The target was Copper resistance protein C from Enterobacteriaceae.

Target sequence: MVFGARQLTFLAVIASFTPSTVFAHAHLVSQTPAADVTVTPAPSKLTLSFSEGVEPGFSGVTLNGPQQQKPATGKVQLAAGNAKTLIVPLETVLTAGDWRVDWHVVSVDGHKTHGSYRFHVK

Starting minibinder sequence: SSSSSSDDGWYPPGFTDENIRRATRRLRRKRREYRRRNGLGPEQFTNEDYEIVFREVMRELLAE

The predicted pose of the binder on its target:
Amino acid sequence: MVFGARQLTFLAVIASFTPSTVFAHAHLVSQTPAADVTVTPAPSKLTLSFSEGVEPGFSGVTLNGPQQQKPATGKVQLAAGNAKTLIVPLETVLTAGDWRVDWHVVSVDGHKTHGSYRFHVK
Amino acid sequence: SSSSSSDDGWYPPGFTDENIRRATRRLRRKRREYRRRNGLGPEQFTNEDYEIVFREVMRELLAE
Repeated sequence: MVFGARQLTFLAVIASFTPSTVFAHAHLVSQTPAADVTVTPAPSKLTLSFSEGVEPGFSGVTLNGPQQQKPATGKVQLAAGNAKTLIVPLETVLTAGDWRVDWHVVSVDGHKTHGSYRFHVK
Repeated sequence: SSSSSSDDGWYPPGFTDENIRRATRRLRRKRREYRRRNGLGPEQFTNEDYEIVFREVMRELLAE
């Protein structure tokens, strides 16, 4: 008597995946000036590019410079045709020294993120 | 210690994490409607158009 009982293959083919996890949080992908670089002359605007579309109406930056300077910026806006890139006009000339950009954004899916980076003005 | 102005960089007064998601969904719908009404392609939707839509959504949600 030989039994070839291979009945264990009713194993679920349901390798059905949960929906792929989507990161709805915007992460800073690139910026100008880039993090930790030295630039000359001082920039006239900042550009922040994110992994997700962002809502400029709920987003912003704070600049922190030498001698505890906190100059105001122009109105934060999207780059033309690009919902992932914020443009921050600078209405003053940044002085030589180290600058920290503290940013906060709300993605188009309503998730908030924040972060910071630095650059140096020669 | 509850001056909270540091946190206001995230939201206008009266907004929370909960209603921010409502705001972003409504913004998406209102942008789409605005573009359709004005015959605008996505590349023709300016920051000035955004301001119009954003103010409308803010007014509606804060009135609720």

All structures and outcomes reported here were computed, and none was measured.

In the first design, D8→N was predicted neither to tighten nor to loosen the binder's grip on the target. Position 8 lay in the binder's N-terminal loop, where neither aspartate nor asparagine made a lasting contact, so the charge had no evident partner to lose. The starting design remained the parent sequence.

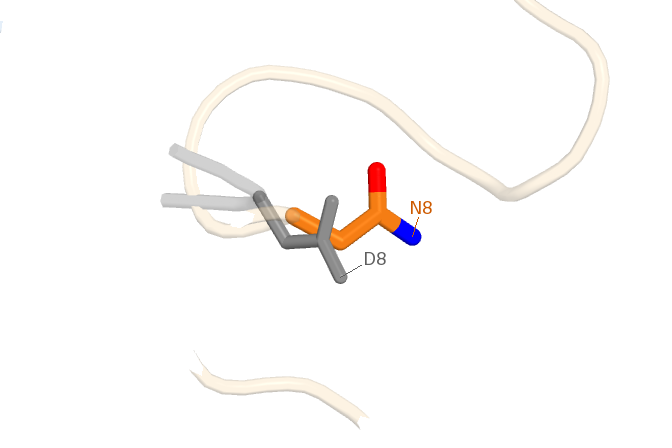
Close-up of D8→N, with the old side chain in gray and the new one in orange; target residues, blue elsewhere, are too distant to be drawn here. Dashes in these pictures mark polar contacts in a single prediction; the text goes by what most predictions agree on, which may be fewer bonds.

Carrying L27→V, the complex was predicted to be less stable than with the parent sequence. In helix 1, L27 had rested against target E55, which the shorter valine only grazed. Binder T24 gained a contact with E55, but binder R31 lost its salt bridge to it. Valine probably left this spot underfilled, and it was not kept.

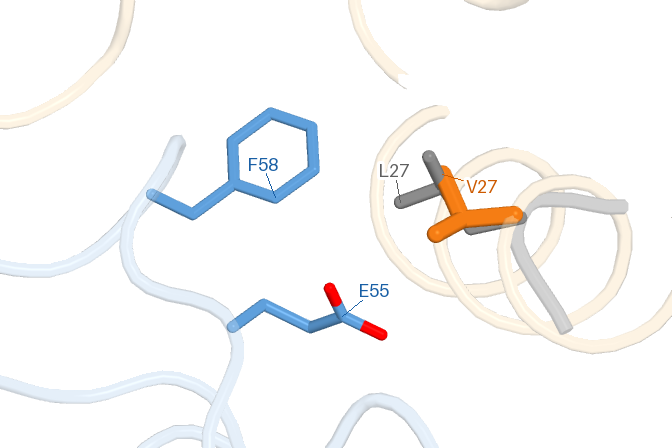
L27→V beside target E55 and F58.

For predicted binding, N47→H put the design on par with the parent sequence, which was retained. Histidine at this helix 2 position still lay against target Q77 and hydrogen-bonded to the backbone of target L78. It gave up asparagine's hydrogen bond to Q77, which therefore seemed dispensable.

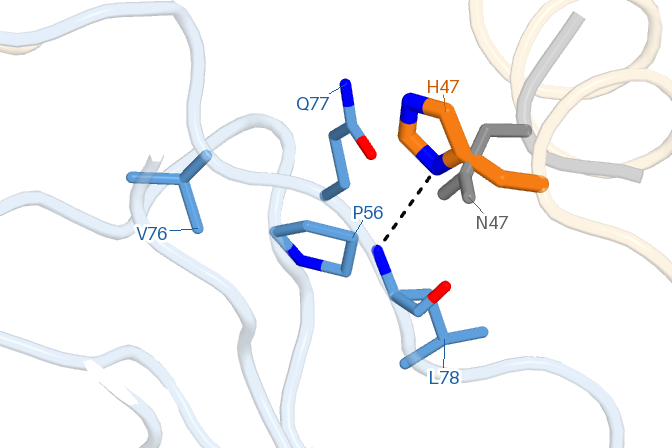
N47→H with target P56, V76, Q77 and L78.

The I20→V mutation was expected to leave the binder just as able to bind, and it was not adopted. Valine kept the contact between helix 1 and target F58 and also met target V106, while binder D17 settled against target K112. This hydrophobic patch apparently tolerated a smaller side chain.

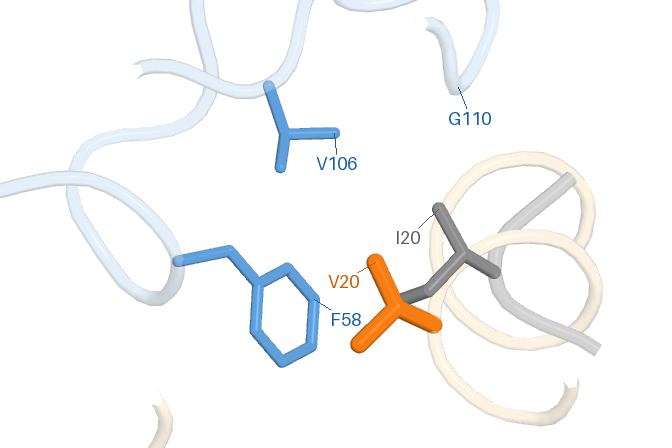
I20→V with target F58, V106 and G110.

With W10→I and F54→Q together, the modelled grip was unchanged, and the parent sequence stood. In the loop, isoleucine kept tryptophan's contact with target H104 but exchanged target K112 for H114. In helix 2, glutamine still touched target G57 but no longer F58. Binder P12 and I20 also lost F58, and binder T24 lost its packing on target V108. Meanwhile, binder Y11 gained contacts with target H104 and V105, including a hydrogen bond to the V105 backbone. These gains and losses may have cancelled.

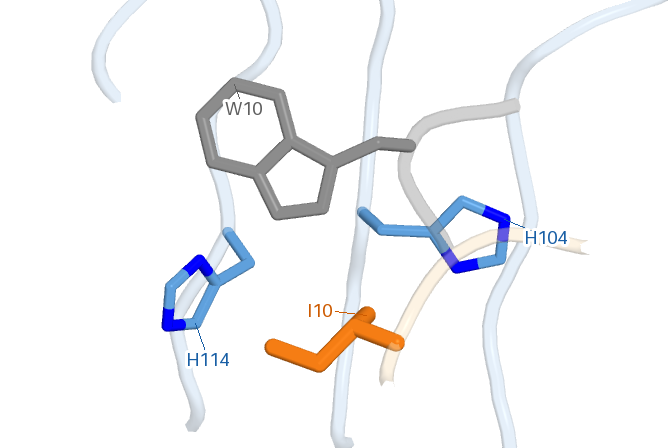
W10→I near target H104 and H114, with the old binder overlaid on the new pose.

Carrying I20→M and A23→R in helix 1, the modelled complex appeared less stable than that of the parent sequence. Methionine kept target F58 and extended to V106 and G110, but arginine made no lasting contact where alanine had sat against F58. Binder T24 again lost its packing on target V108. A long, charged side chain may have suited the snug site beside F58 poorly, although the two mutations were not separated. Both were discarded.

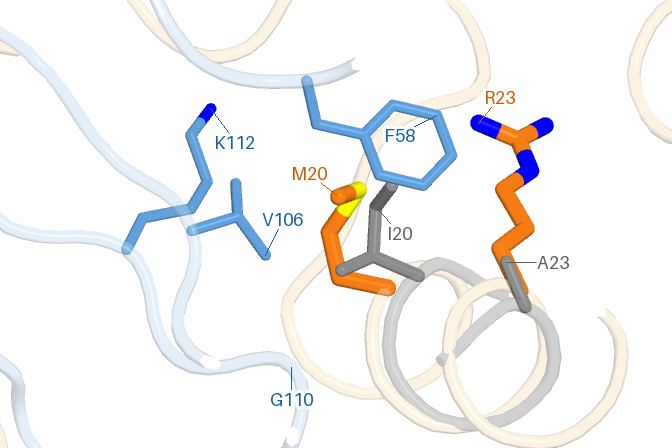
I20→M and A23→R with target F58, V106, G110 and K112.

In terms of predicted binding, R28→M left the design level with the parent sequence and was not carried forward. This helix 1 arginine had formed a salt bridge with target D109, whereas methionine lay against target V108. The nonpolar contact may have compensated, or the salt bridge may have contributed little.

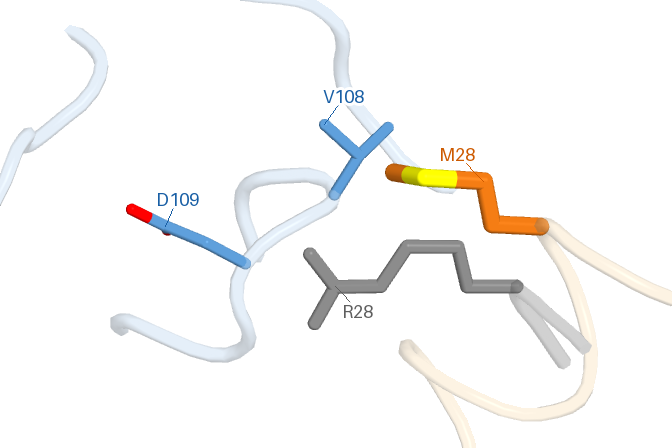
R28→M beside target V108 and D109.

The L27→W variant was predicted to be far less able to bind and was dropped. Leucine had fitted against target E55, but with tryptophan the binder could not be placed reliably, so no new contacts could be assigned. The large indole ring was probably too bulky for the site.

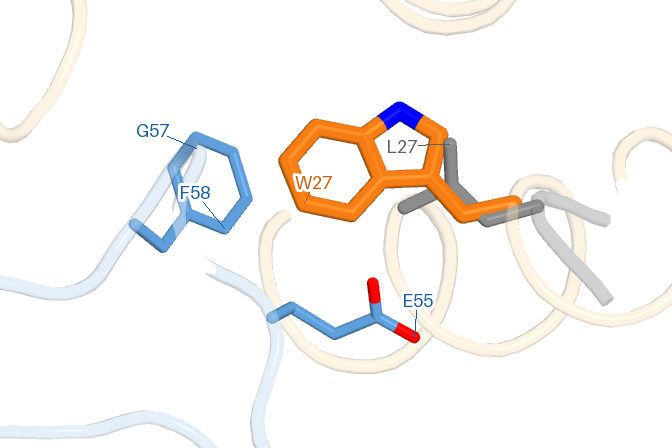
L27→W with target E55, G57 and F58.

With W10→F and I20→L, the predicted grip on the target tightened. The smaller ring at loop position 10 kept target H104 and released K112. Leucine in helix 1 kept target F58 and added V106 and K112, and binder Y11 gained a contact with H104. Nonpolar side chains may thus have fitted more closely over these target strands, though neither mutation could be credited alone. This design became the parent sequence.

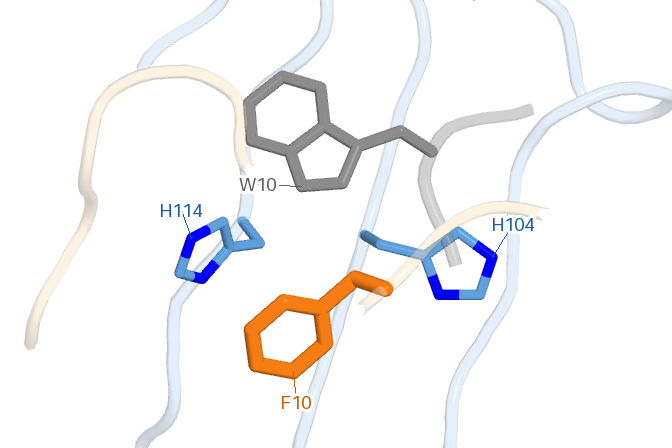
W10→F near target H104 and H114, with the old binder superimposed on the new pose.

Carrying R28→K and E43→L, the complex was computed to be about as stable as with the new parent sequence. Lysine preserved the salt bridge to target D109 but lacked the hydrogen bond that arginine made to the target V108 backbone in that parent. In the loop between the helices, leucine rested on target G81, which glutamate had only brushed. Both changes seemed peripheral, and neither was kept.

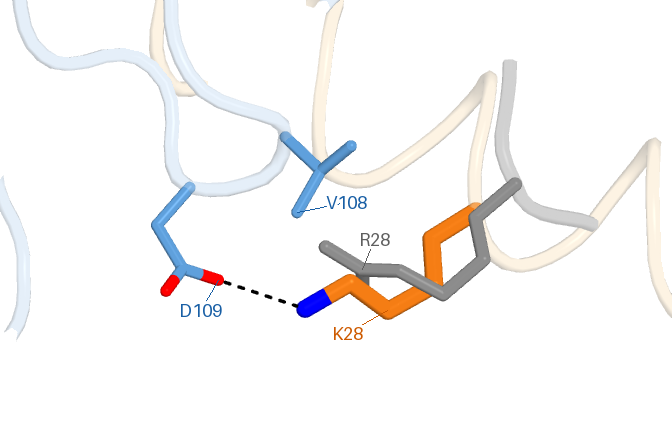
R28→K beside target V108 and D109.

For predicted binding, T24→Y with N47→Y made the design far inferior to the parent sequence, and both were rejected. In helix 1, T24 had nestled against target V108 and G110 and hydrogen-bonded to the backbone of each. In helix 2, N47 had touched target Q77 and bonded to the L78 backbone. No dependable pose emerged with the tyrosines. Crowding at position 24 was a plausible cause, since position 47 had accepted a histidine ring, but neither tyrosine was tested alone.

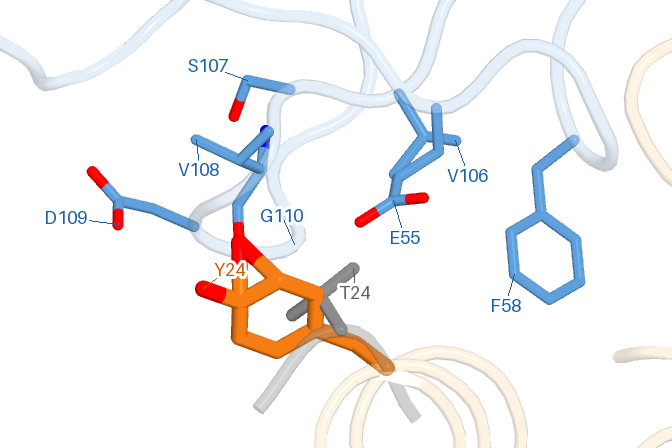
T24→Y with target E55, F58 and V106 through G110.

The D8→N mutation, now made alongside F10 and L20, was expected to leave the binder just as able to bind. Neither side chain held a target contact at this loop position. The pose shifted and binder Y11 lost target H104, apparently at little cost. The parent sequence was retained.

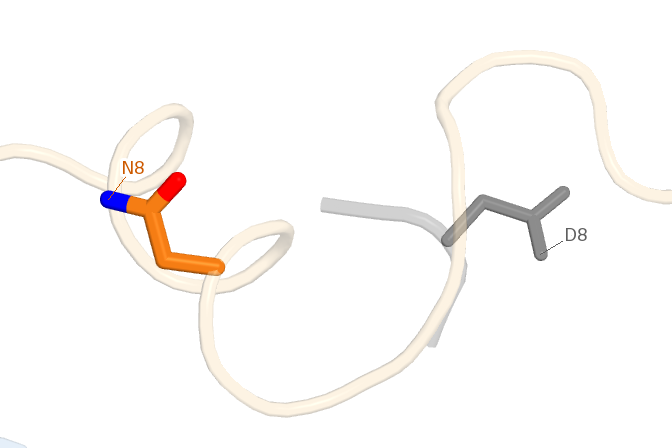
D8→N with the old binder overlaid on the new pose and no target residue near enough to be drawn.

With L27→I and R28→M in helix 1, the modelled grip neither tightened nor loosened, and the pair was not adopted. Isoleucine rested on target E55 as leucine had. Methionine gave up the bonds to target D109 and the V108 backbone and only skimmed V108. Binder R31 lost its salt bridge to E55, as it had with L27→V, so that loss alone was unlikely to explain valine's result. Side-chain size at position 27 fitted the outcomes better, with valine too small and tryptophan too large.

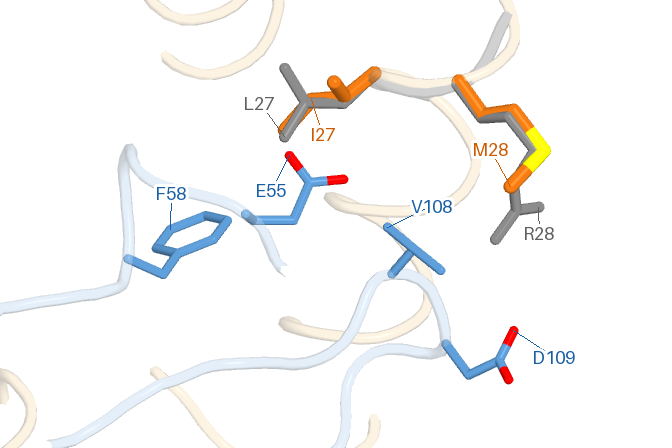
L27→I and R28→M with target E55, F58, V108 and D109.

Carrying S2→F, the modelled complex appeared as stable as that of the parent sequence, which stayed in place. Neither serine nor phenylalanine engaged the target consistently from this position near the N-terminus. The pose moved and binder Y11 lost target H104 and V106, hinting that those tyrosine contacts contributed little.

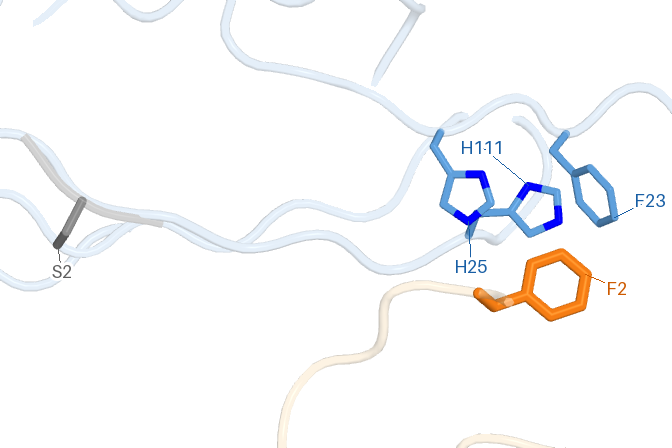
S2→F near target F23, H25 and H111, with the old binder superimposed on the new pose.

In predicted binding, S6→E was on par with the parent sequence and was not kept. Serine in the N-terminal loop had made only glancing contact with target K112. Glutamate could in principle have paired with that lysine, but it formed no persistent contact.

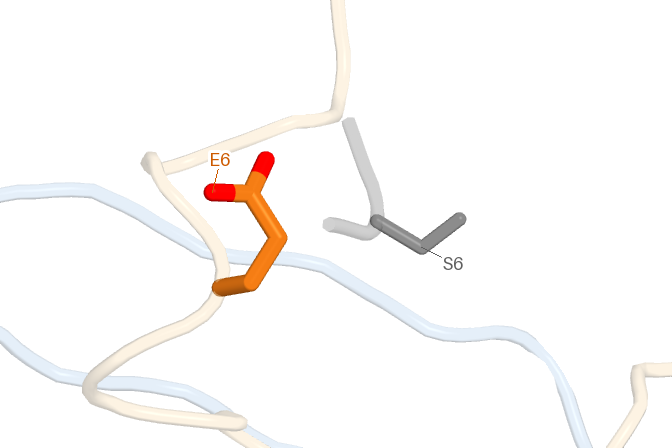
S6→E with the old binder overlaid on the new pose and no target residue within drawing range.

The R31→H variant was predicted to be less able to bind and was discarded. Arginine had reached from helix 1 to form a salt bridge with target E55, which the shorter, largely neutral histidine scarcely touched. A long, positive side chain probably suited this acidic spot better, although the neutral result for L27→I with R28→M suggested that the bridge itself was not the whole explanation.

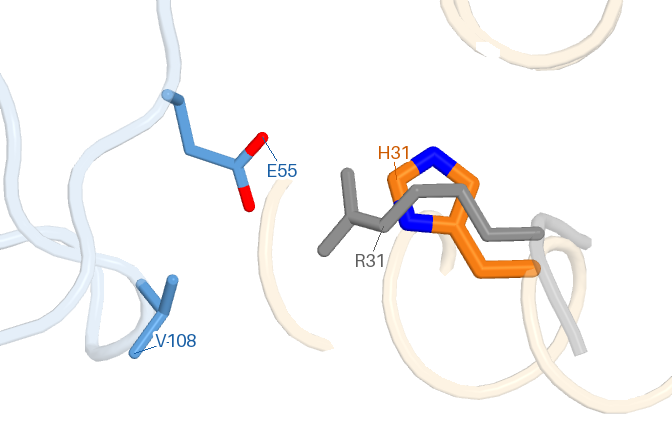
R31→H beside target E55 and V108.

With Y11→I, the predicted grip tightened, and the mutation was carried forward. Tyrosine at this loop position had lain against target H104, V106 and K112. Isoleucine kept V106 and K112 but exchanged H104 for F58. The compact aliphatic side chain probably fitted better into the hydrophobic patch it now shared with binder L20.

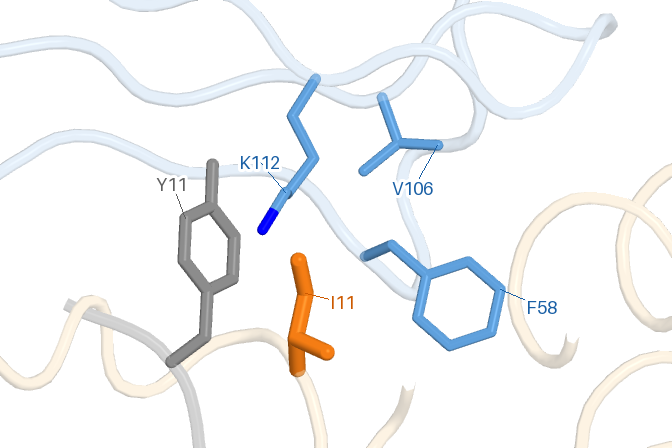
Y11→I with target F58, V106 and K112, with the old binder superimposed on the new pose.

The best design overall combined W10→F, Y11→I and I20→L. It was predicted to bind far better than the starting design, and its interface was modelled with confidence.

Final sequence: SSSSSSDDGFIPPGFTDENLRRATRRLRRKRREYRRRNGLGPEQFTNEDYEIVFREVMRELLAE

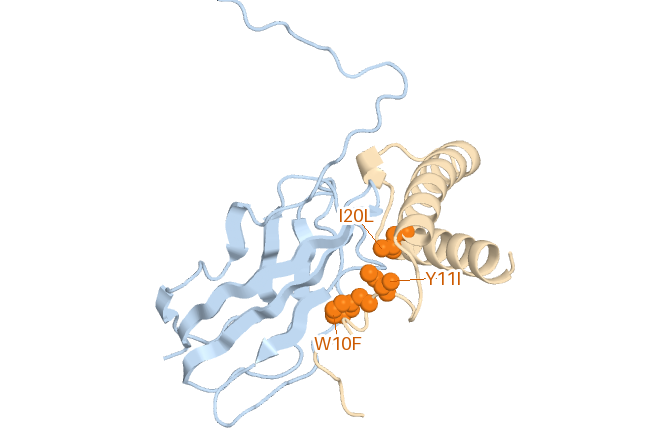
The final complex, with the target in pale blue, the binder in pale orange and the side chains that differ from the start as orange spheres.

Overall, the predictions favored a close nonpolar fit around target F58 and the neighboring H104, V106 and K112. In the final model, binder F10, I11, P12, F15, L20, A23, F54 and M58 all met target F58, and F10 also spanned target S59, G60, V61 and H104. The preferred binder residues were a medium-sized aromatic at position 10 and branched aliphatics at 11 and 20, with a small residue probably best at 23.

Polar contacts surrounded this core. The predictions favored keeping the small hydrogen-bonding T24 against the target V108 and G110 backbone, a leucine-sized residue at binder position 27, and arginine at 31 facing target E55. Binder D17 paired with target K112, binder Y50 hydrogen-bonded to target E55 and the G57 backbone, and binder E51 lay against target K75, but these three were never varied. Binder position 28 tolerated lysine or methionine, position 47 tolerated histidine, and the mutations at 2, 6 and 8 offered nothing. The changes to avoid, according to the predictions, were valine or tryptophan at 27, histidine at 31, and the combinations of M20 with R23 and Y24 with Y47.